Researcher: The target is a helix-turn-helix transcriptional regulator from Paenibacillus: MLSLLVESGPETPTLQRESRAEIYVEQVIDFIEMNFSQKITIEDIAHLIGLNRSYLCSLFKQQMNISIQDYLIRYRMDMAAKMLGSTDLSIGDIARSVGYADPLLFSKMFKKVKGASPKHYRSATALT

The starting nanobody, numbered sequentially along its chain, is: EVQLVESGGGLVQAGGSLRLSCVASGINYRFYHAAWYRQPPGNERDWVATIGIVVTEYADSVKGRFTVSRDNAKNTLYLQMNSLEPEDTATYYCWDENRKIWGQGTLVTVSS

Predicted structure:
């Protein structure tokens, strides 16, 4: 007989398991938004949050339907797109500002994610 | 299991404004790459606007008149439509690009 499960005063009864999962996902997103210009590893994020790496990756993918790495890449490219439309910074300066040491790699990834080279994207955004 | 439900459509006079909402069902939903499309009567579905993580993009026909936003605390995507024209008459759909799901649509009719 297992009658040990006594509710002895839930301080936060509105917190659910899914609420805890949402909190962890938001911590990953916040970390990325604060640190995207620097080198980021999944291991660093997992260590900071205090979770197992595989669990964190699975949790994030389950909640967001995208991997942590792909989210970071999209965030960097979106920030670059904002800079392309709102500043006169060179493509190389923008690449470094969003965490890419190699401007050629940046341009390739930008075209993959945004559908146009950084130069063409800037031209189209300026006209609109 | 996730469903998108649009609301806020209706009849409005030309020059008027309307705000559409798209509410995602389910726990722990977050809009981060989503779009609005519209289908005029008897026509194909046309892209209206896309909201990404940082930047938002608009079709030329709606720039300056429509604004997309989101409130992830409410699992809701918004389309604010100003200076409406009869050509804006359509069924408006929200689209979650990441999950590849459509809403049911909400009808907007702009009378002259």
């Amino acid at each position: 007989m297992l009658s040990l499960l006594v509710e002895s005063g839930p301080e936060t009864p509105t917190l659910q398991r899914e609420s805890r999962a949402e909190i962890y996902v938001e911590q990953v997103i916040d970390f990325i938004e604060m640190n995207f210009s620097q080198k980021i590893t999944i291991e660093d994020i997992a260590h900071l949050i205090g979770l197992n790496r595989s669990y964190l990756c699975s949790l994030f993918k389950q909640q967001m339907n995208i991997s942590i790495q792909d989210y970071l890449i999209r965030y960097r490219m979106d920030m670059a797109a904002k800079m392309l439309g709102s500043t006169d910074l060179s493509i190389g300066d923008i690449a470094r500002s969003v965490g890419y040491a190699d401007p050629l790699l940046f341009s390739k990834m930008f075209k993959k994610v945004k559908g146009a080279s950084p130069k063409h994207y800037r031209s189209a955004t300026a006209l609109t | 299991e996730v469903q998108l439900v649009e609301s806020g459509g209706g009849l409005v006079q030309a020059g008027g404004s309307l705000r559409l909402s798209c509410v995602a069902s389910g726990i722990n939903y977050r809009f981060y790459h989503a779009a609005w499309y519209r289908q005029p009567p008897g026509n194909e579905r046309d892209w209206v606007a896309t909201i990404g993580i940082v930047v938002t993009e608009y079709a030329d026909s709606v720039k300056g008149r429509f604004t997309v936003s989101r409130d992830n605390a409410k699992n809701t995507l918004y389309l604010q439509m100003n200076s409406l024209e009869p050509e804006d008459t359509a069924t408006y759909y929200c689209w979650d690009e990441n999950r590849k799901i459509w809403g049911q649509g909400t009808l907007v009719t702009v009378s002259s």

Modeller: All structures and outcomes here are computed predictions, with no experimental check.

Researcher: What does arginine in place of the binder's Asn28, in CDR1, do?

Modeller: Computed binding stays about level, so the substitution is not kept. Asn28 rests against the target's Gln63, whereas arginine forms a salt bridge with the target's Glu22. Trading one contact for the other seems to bring no net gain.

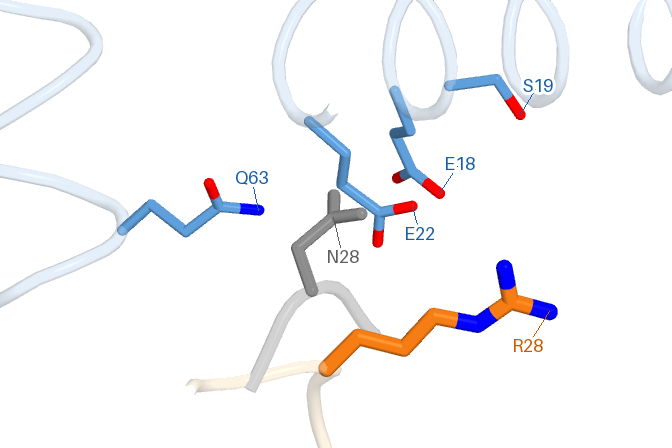
Arginine (orange) in place of the binder's Asn28 (gray), with target residues Glu18, Ser19, Glu22 and Gln63 in blue. Here and below, any dashes link polar atoms that lie close in one sampled model; the text counts only contacts that most of the models share.

Researcher: And proline in place of Val54, in CDR2?

Modeller: That is a far poorer predicted binder. Val54 nestles against the target's Tyr75, Asp78, Met79 and Lys82, and its backbone hydrogen-bonds to Asp78. With proline, no reliable binding arrangement emerges. Proline lacks a backbone NH and constrains the loop, and either could disrupt that fit.

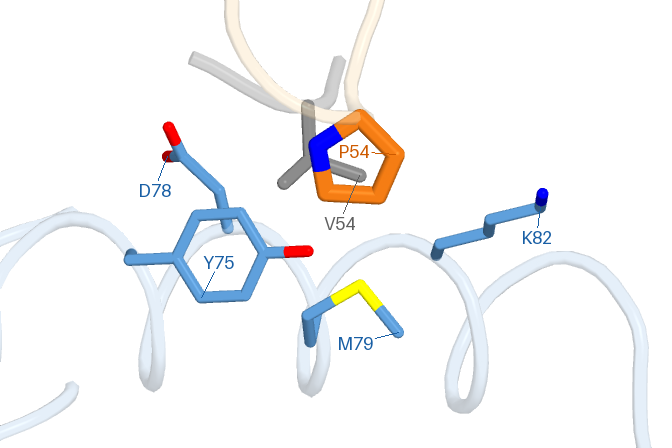
Proline in place of Val54, with target Tyr75, Asp78, Met79 and Lys82.

Researcher: What about leucine in place of Ile53 with histidine in place of Val55, both in CDR2?

Modeller: Computed binding goes down sharply. Ile53 lies against the target's Tyr71, Arg74 and Tyr75, with a backbone hydrogen bond to Asp78, while Val55 meets the target's Ala81 and Lys82. The variant cannot be placed with confidence, and the two substitutions' effects cannot be separated.

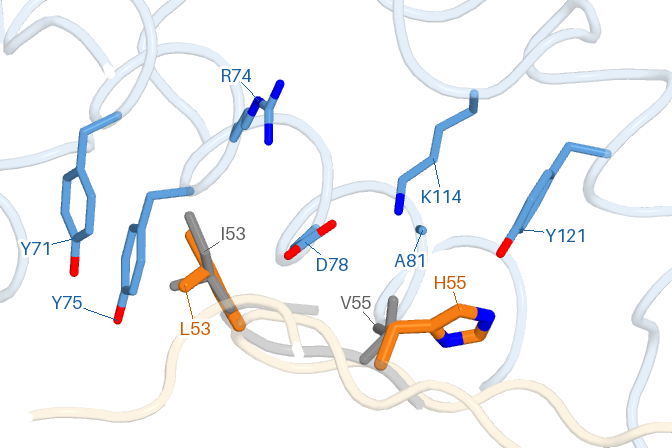
Leucine in place of Ile53 and histidine in place of Val55, with target Tyr71, Arg74, Tyr75, Asp78 and Ala81.

Researcher: The next step has histidine in place of Ile27, in CDR1, and tryptophan in place of Val54.

Modeller: The pair is predicted to diminish binding greatly, leaving the docking uncertain. Ile27 has no stable contact with the target, whereas Val54 is closely surrounded. Crowding by tryptophan is plausible, but histidine could also contribute.

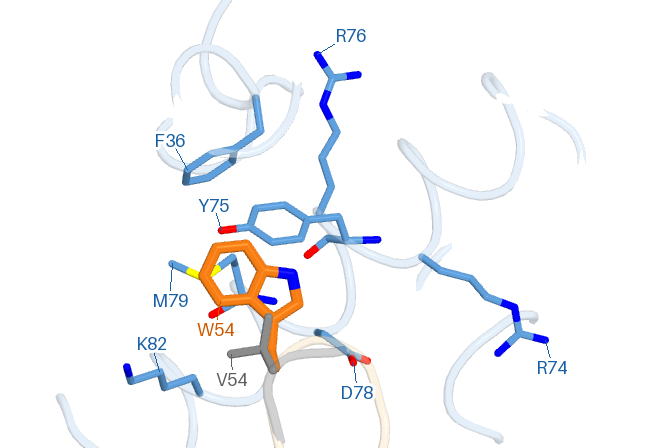
Tryptophan in place of Val54, overlaid on the earlier pose, with target Tyr75, Asp78, Met79 and Lys82.

Researcher: How about tyrosine in place of Arg30, in CDR1, plus valine in place of Ile53?

Modeller: This is computed to be highly unfavorable. Arg30 leans on the target's Met64, and Ile53 on its two tyrosines and Arg74. Valine offers that surface one carbon fewer, but without a dependable model of the complex, neither substitution can be singled out.

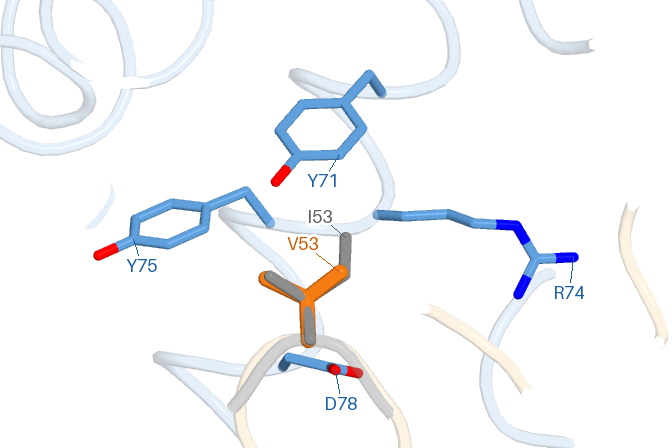
Valine in place of Ile53, overlaid on the earlier pose, with target Tyr71, Arg74, Tyr75 and Asp78.

Researcher: And aspartate in place of Asn28, with lysine in place of Arg99 in CDR3?

Modeller: Together they are expected to reduce affinity. Asp28 only grazes the target's Gln62 and Gln63, and the binder's Val55 loses contact with the target's Ala81. Lys99 keeps arginine's contact with the target's Asn65 and adds a hydrogen bond. Aspartate may be unwelcome near the target's glutamates, though it is not tested alone.

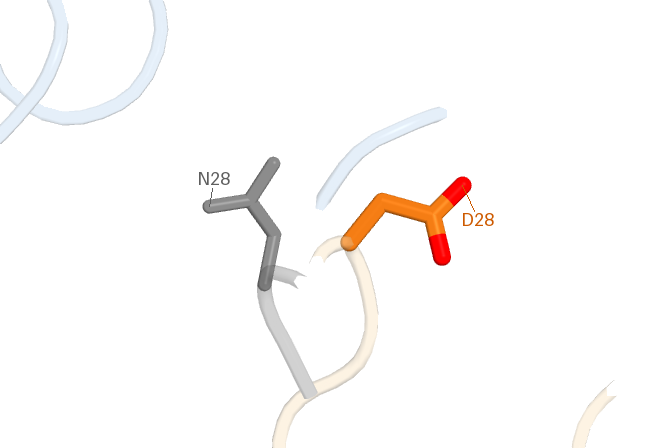
Aspartate in place of Asn28, with the old binder overlaid on the new pose and no target residue close enough to draw.

Researcher: What happens with tyrosine in place of Asn28?

Modeller: Computed binding goes up, and this becomes the best design so far. Tyrosine retains asparagine's contact with the target's Gln63 and also lies against its Glu22. The broad ring apparently spans both, where arginine exchanges one for the other.

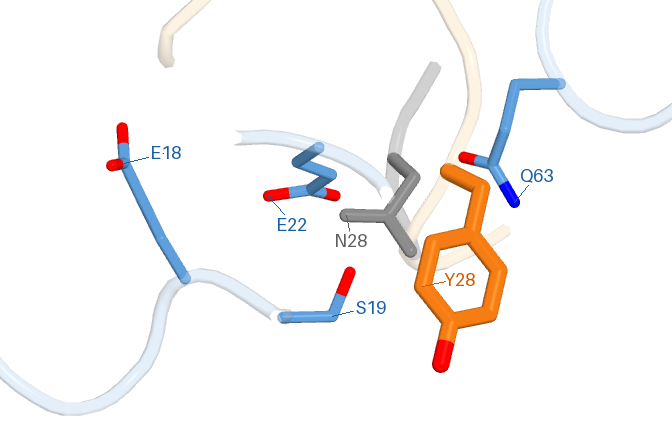
Tyrosine in place of Asn28, with target Glu18, Ser19, Glu22 and Gln63.

Researcher: With Tyr28 carried forward, what about arginine in place of Ile53?

Modeller: It is expected to reduce affinity severely, and no convincing complex forms in the prediction. Isoleucine's site among the target's Tyr71, Arg74 and Tyr75 probably suits a compact, nonpolar group better than a long one carrying the same charge as Arg74.

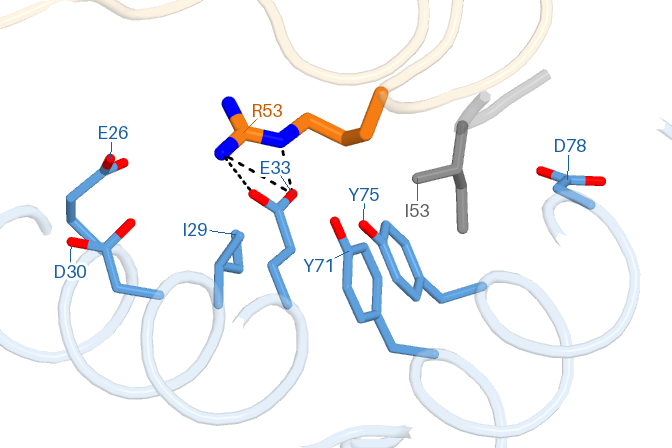
Arginine in place of Ile53, with target Glu26, Ile29, Tyr71, Tyr75 and Asp78.

Researcher: And phenylalanine in place of Asn98, in CDR3?

Modeller: This is a much better predicted binder and is now the best design so far. Asn98 offers just a backbone hydrogen bond to the target's Asn65. Phenylalanine keeps it and settles against the target's Met64, Ile66, Tyr71 and Arg74. The binder's Arg30, Tyr32 and His33 lose their links to Met64, Tyr71 and Arg74 respectively, but covering this largely hydrophobic patch seems to be worth much more.

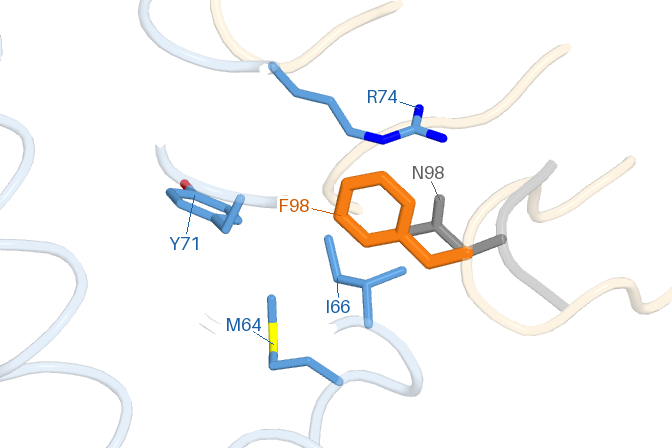
Phenylalanine in place of Asn98, with target Met64, Ile66, Tyr71 and Arg74.

Researcher: Building on that, what does tyrosine in place of Phe98 do?

Modeller: Computed binding drops steeply. Tyrosine keeps the backbone bond and still touches the target's Ile66 and Arg74, but loses Met64 and Tyr71. Its hydroxyl probably prevents the ring from seating properly. A new backbone hydrogen bond from the binder's Val55 to the target's Asp78 does not compensate.

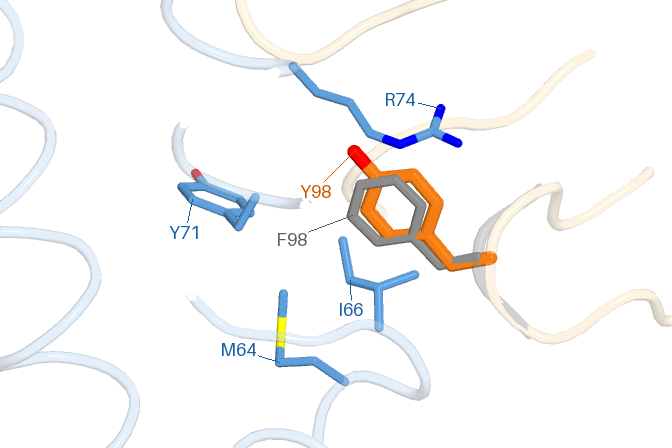
Tyrosine in place of Phe98, with target Met64, Ile66, Tyr71 and Arg74.

Researcher: What about tyrosine in place of His33, in CDR1?

Modeller: Predicted affinity is essentially unchanged, so His33 stays. Histidine only brushes the target's Arg74, while tyrosine hydrogen-bonds to its Asp78 and Lys114. The binder's Val55 gains a backbone bond to Asp78 and its Glu97 a salt bridge to Arg74, but its Lys100 also approaches that positive charge. Repulsion and the cost of displacing water may offset the gains.

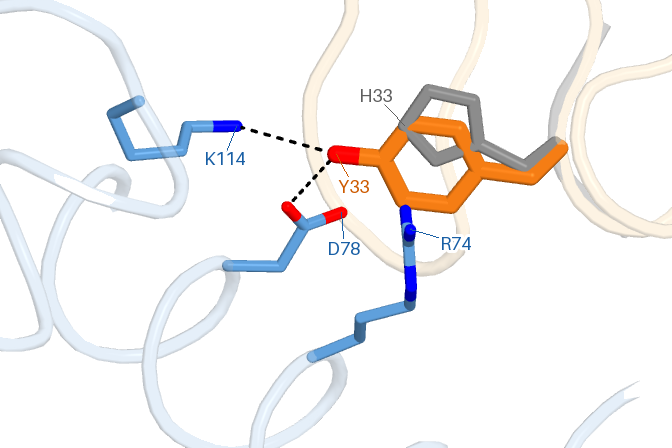
Tyrosine in place of His33, with target Arg74, Asp78 and Lys114.

Researcher: And lysine in place of Gly52, in CDR2?

Modeller: That is computed to be strongly unfavorable. Glycine makes only glancing contact with the target's Asp78, yet with lysine the binder has no trustworthy placement. There may be no room for a long side chain, or the loop may need glycine's backbone freedom.

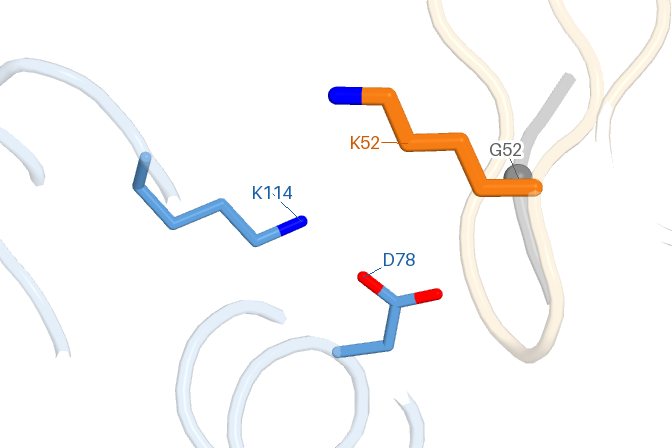
Lysine in place of Gly52, with target Asp78 and Lys114.

Researcher: This step combines leucine in place of Val54 with asparagine in place of Phe98.

Modeller: The result is a poorer predicted binder. Leucine keeps valine's contacts except the target's Lys82. Asparagine retains the backbone bond but gives up the hydrophobic patch, while the binder's His33 regains its bond to the target's Arg74. Undoing the earlier gain at position 98 could explain the decline, so leucine's own effect is unclear.

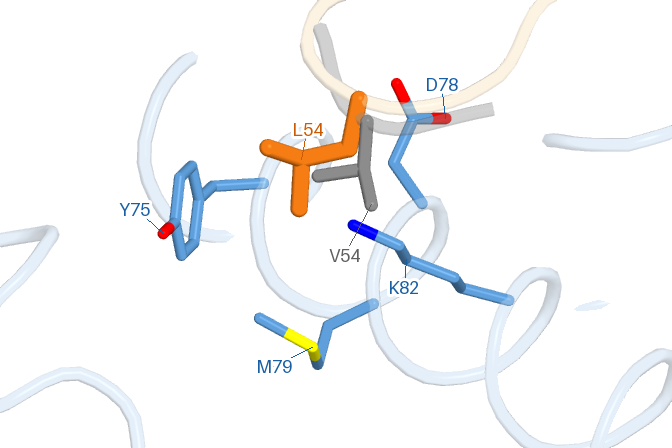
Leucine in place of Val54, with target Tyr75, Asp78, Met79 and Lys82.

Researcher: How about lysine in place of Arg30 and lysine in place of Arg99?

Modeller: The pair is predicted to boost binding and is carried forward as the best design so far. Arg30 by now forms a salt bridge with the target's Glu26, which lysine preserves with less surface contact. Lys99 loses arginine's hydrogen bond to the target's Gln63 backbone and just skims that region, while the binder's Val55 gains contact with the target's Asp78. These contacts do not readily explain the gain, and neither lysine can be credited alone.

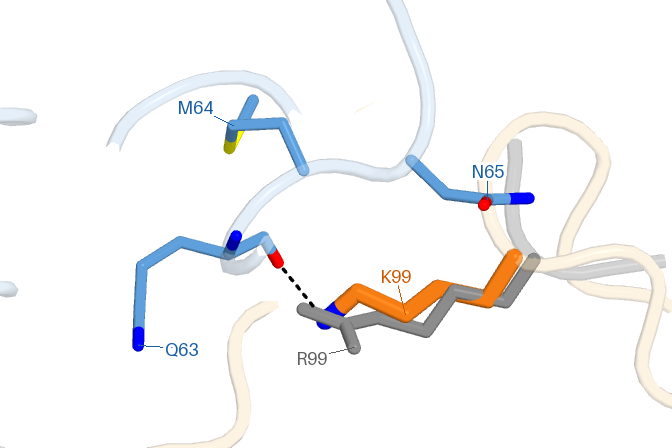
Lysine in place of Arg99, with target Gln63, Met64 and Asn65.

Researcher: What about tryptophan in place of Val54 with alanine in place of Phe98?

Modeller: Computed binding goes down heavily, with no well-defined complex. Tryptophan may overfill valine's site beside the target's Tyr75 and Met79, and alanine is too small to cover the patch around its Met64 and Ile66. Either could be responsible.

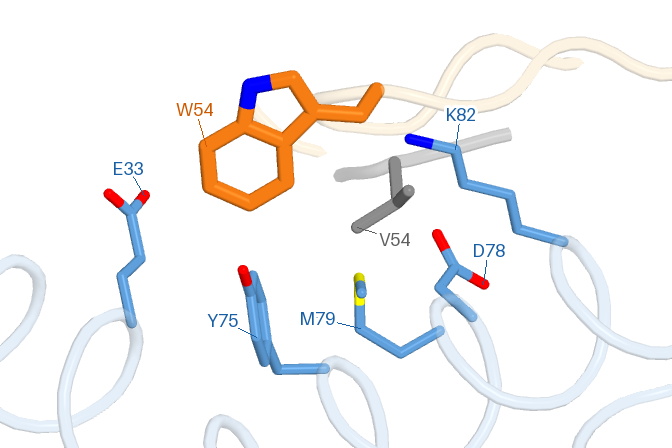
Tryptophan in place of Val54, overlaid on the earlier pose, with target Tyr75, Asp78, Met79 and Lys82.

Researcher: And glutamate in place of Val55?

Modeller: It is predicted to diminish binding markedly. Valine touches the target's Asp78, Ala81 and Lys82, but glutamate keeps only Lys82, perhaps because Asp78 repels it. The binder's Val54 loses Lys82, and CDR1 loses contacts with the target's Leu15 and Glu26, suggesting a wider shift.

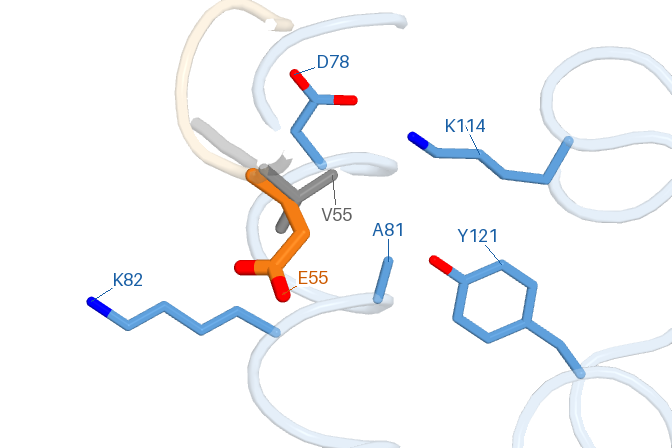
Glutamate in place of Val55, with target Asp78, Ala81, Lys82, Lys114 and Tyr121.

Researcher: What does phenylalanine in place of Ile53 do?

Modeller: It is expected to reduce affinity. The ring keeps isoleucine's contacts and adds packing against the target's Asp78, to which the binder's His33 now hydrogen-bonds. However, the binder's Val54 comes off the target's Tyr75, and its Ile27 and Tyr28 come off the target's Leu15. The extra bulk seems to displace other parts of the interface.

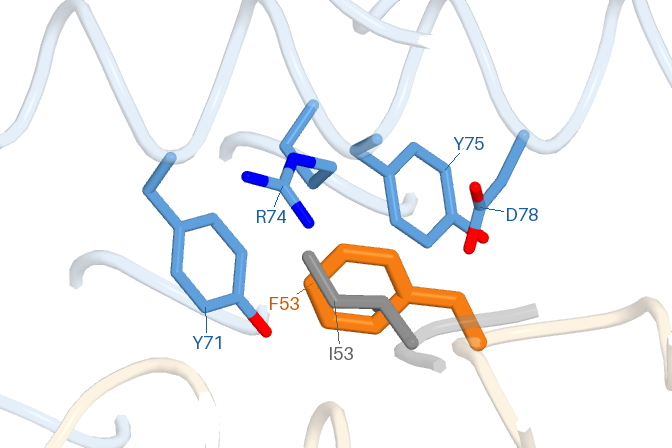
Phenylalanine in place of Ile53, with target Tyr71, Arg74, Tyr75 and Asp78.

Researcher: And threonine in place of Val54?

Modeller: That makes a much poorer predicted binder, whose position on the target is unresolved. Threonine has nearly valine's shape, with a hydroxyl replacing one methyl. This suggests that the site beside the target's Tyr75 and Met79 needs a nonpolar surface as well as a good fit.

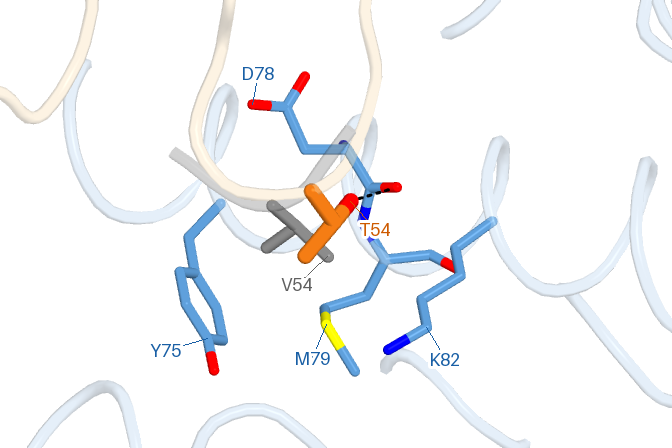
Threonine in place of Val54, with target Tyr75, Asp78, Met79 and Lys82.

Researcher: What about leucine in place of Phe98?

Modeller: This is computed to be unfavorable. Leucine keeps the backbone bond and the target's Ile66 and Arg74, but misses Met64 and Tyr71, as tyrosine does. CDR1 also loses contacts with the target's Leu15 and Glu26. Hydrophobicity alone seems insufficient without phenylalanine's flat shape and reach.

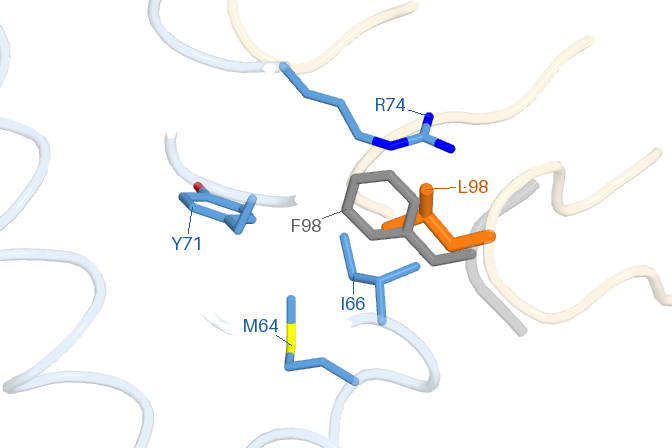
Leucine in place of Phe98, with target Met64, Ile66, Tyr71 and Arg74.

Researcher: Which design is best overall?

Modeller: The one with Tyr28, Lys30, Phe98 and Lys99, a far better predicted binder than the start, with a confidently modelled interface: EVQLVESGGGLVQAGGSLRLSCVASGIYYKFYHAAWYRQPPGNERDWVATIGIVVTEYADSVKGRFTVSRDNAKNTLYLQMNSLEPEDTATYYCWDEFKKIWGQGTLVTVSS

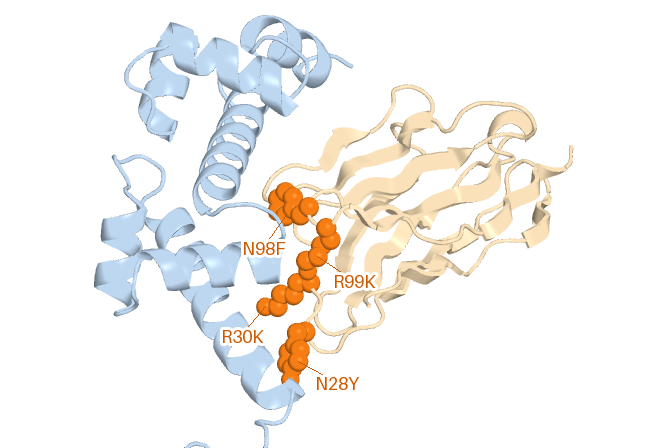
The final complex, with the target pale blue, the binder pale orange and the substituted side chains as orange spheres.

Researcher: So what does this target want from a binder?

Modeller: The predictions favor two largely nonpolar anchors, each secured by backbone hydrogen bonding. One is the binder's Phe98, covering the target's Met64, Ile66, Tyr71 and Arg74. The other is the binder's Ile53, Val54 and Val55, compact branched side chains lying along the target helix from Tyr71 to Lys82, preceded by Gly52.

Around these, they favor an aromatic ring at binder position 28, which in the final model meets the target's Leu15, Glu18 and Glu22. The binder's Lys30 and Tyr32 engage the target's Glu26, and its Glu57 engages the target's Lys114 and Tyr121, although positions 32 and 57 are never varied.

They disfavor lysine at binder position 52, charge or extra bulk at 53, proline or a hydroxyl at 54, negative charge at 55, and a smaller or more polar side chain at 98. Additional hydrogen bonds and salt bridges do not by themselves raise predicted affinity, and a close nonpolar fit at the anchors appears to matter more.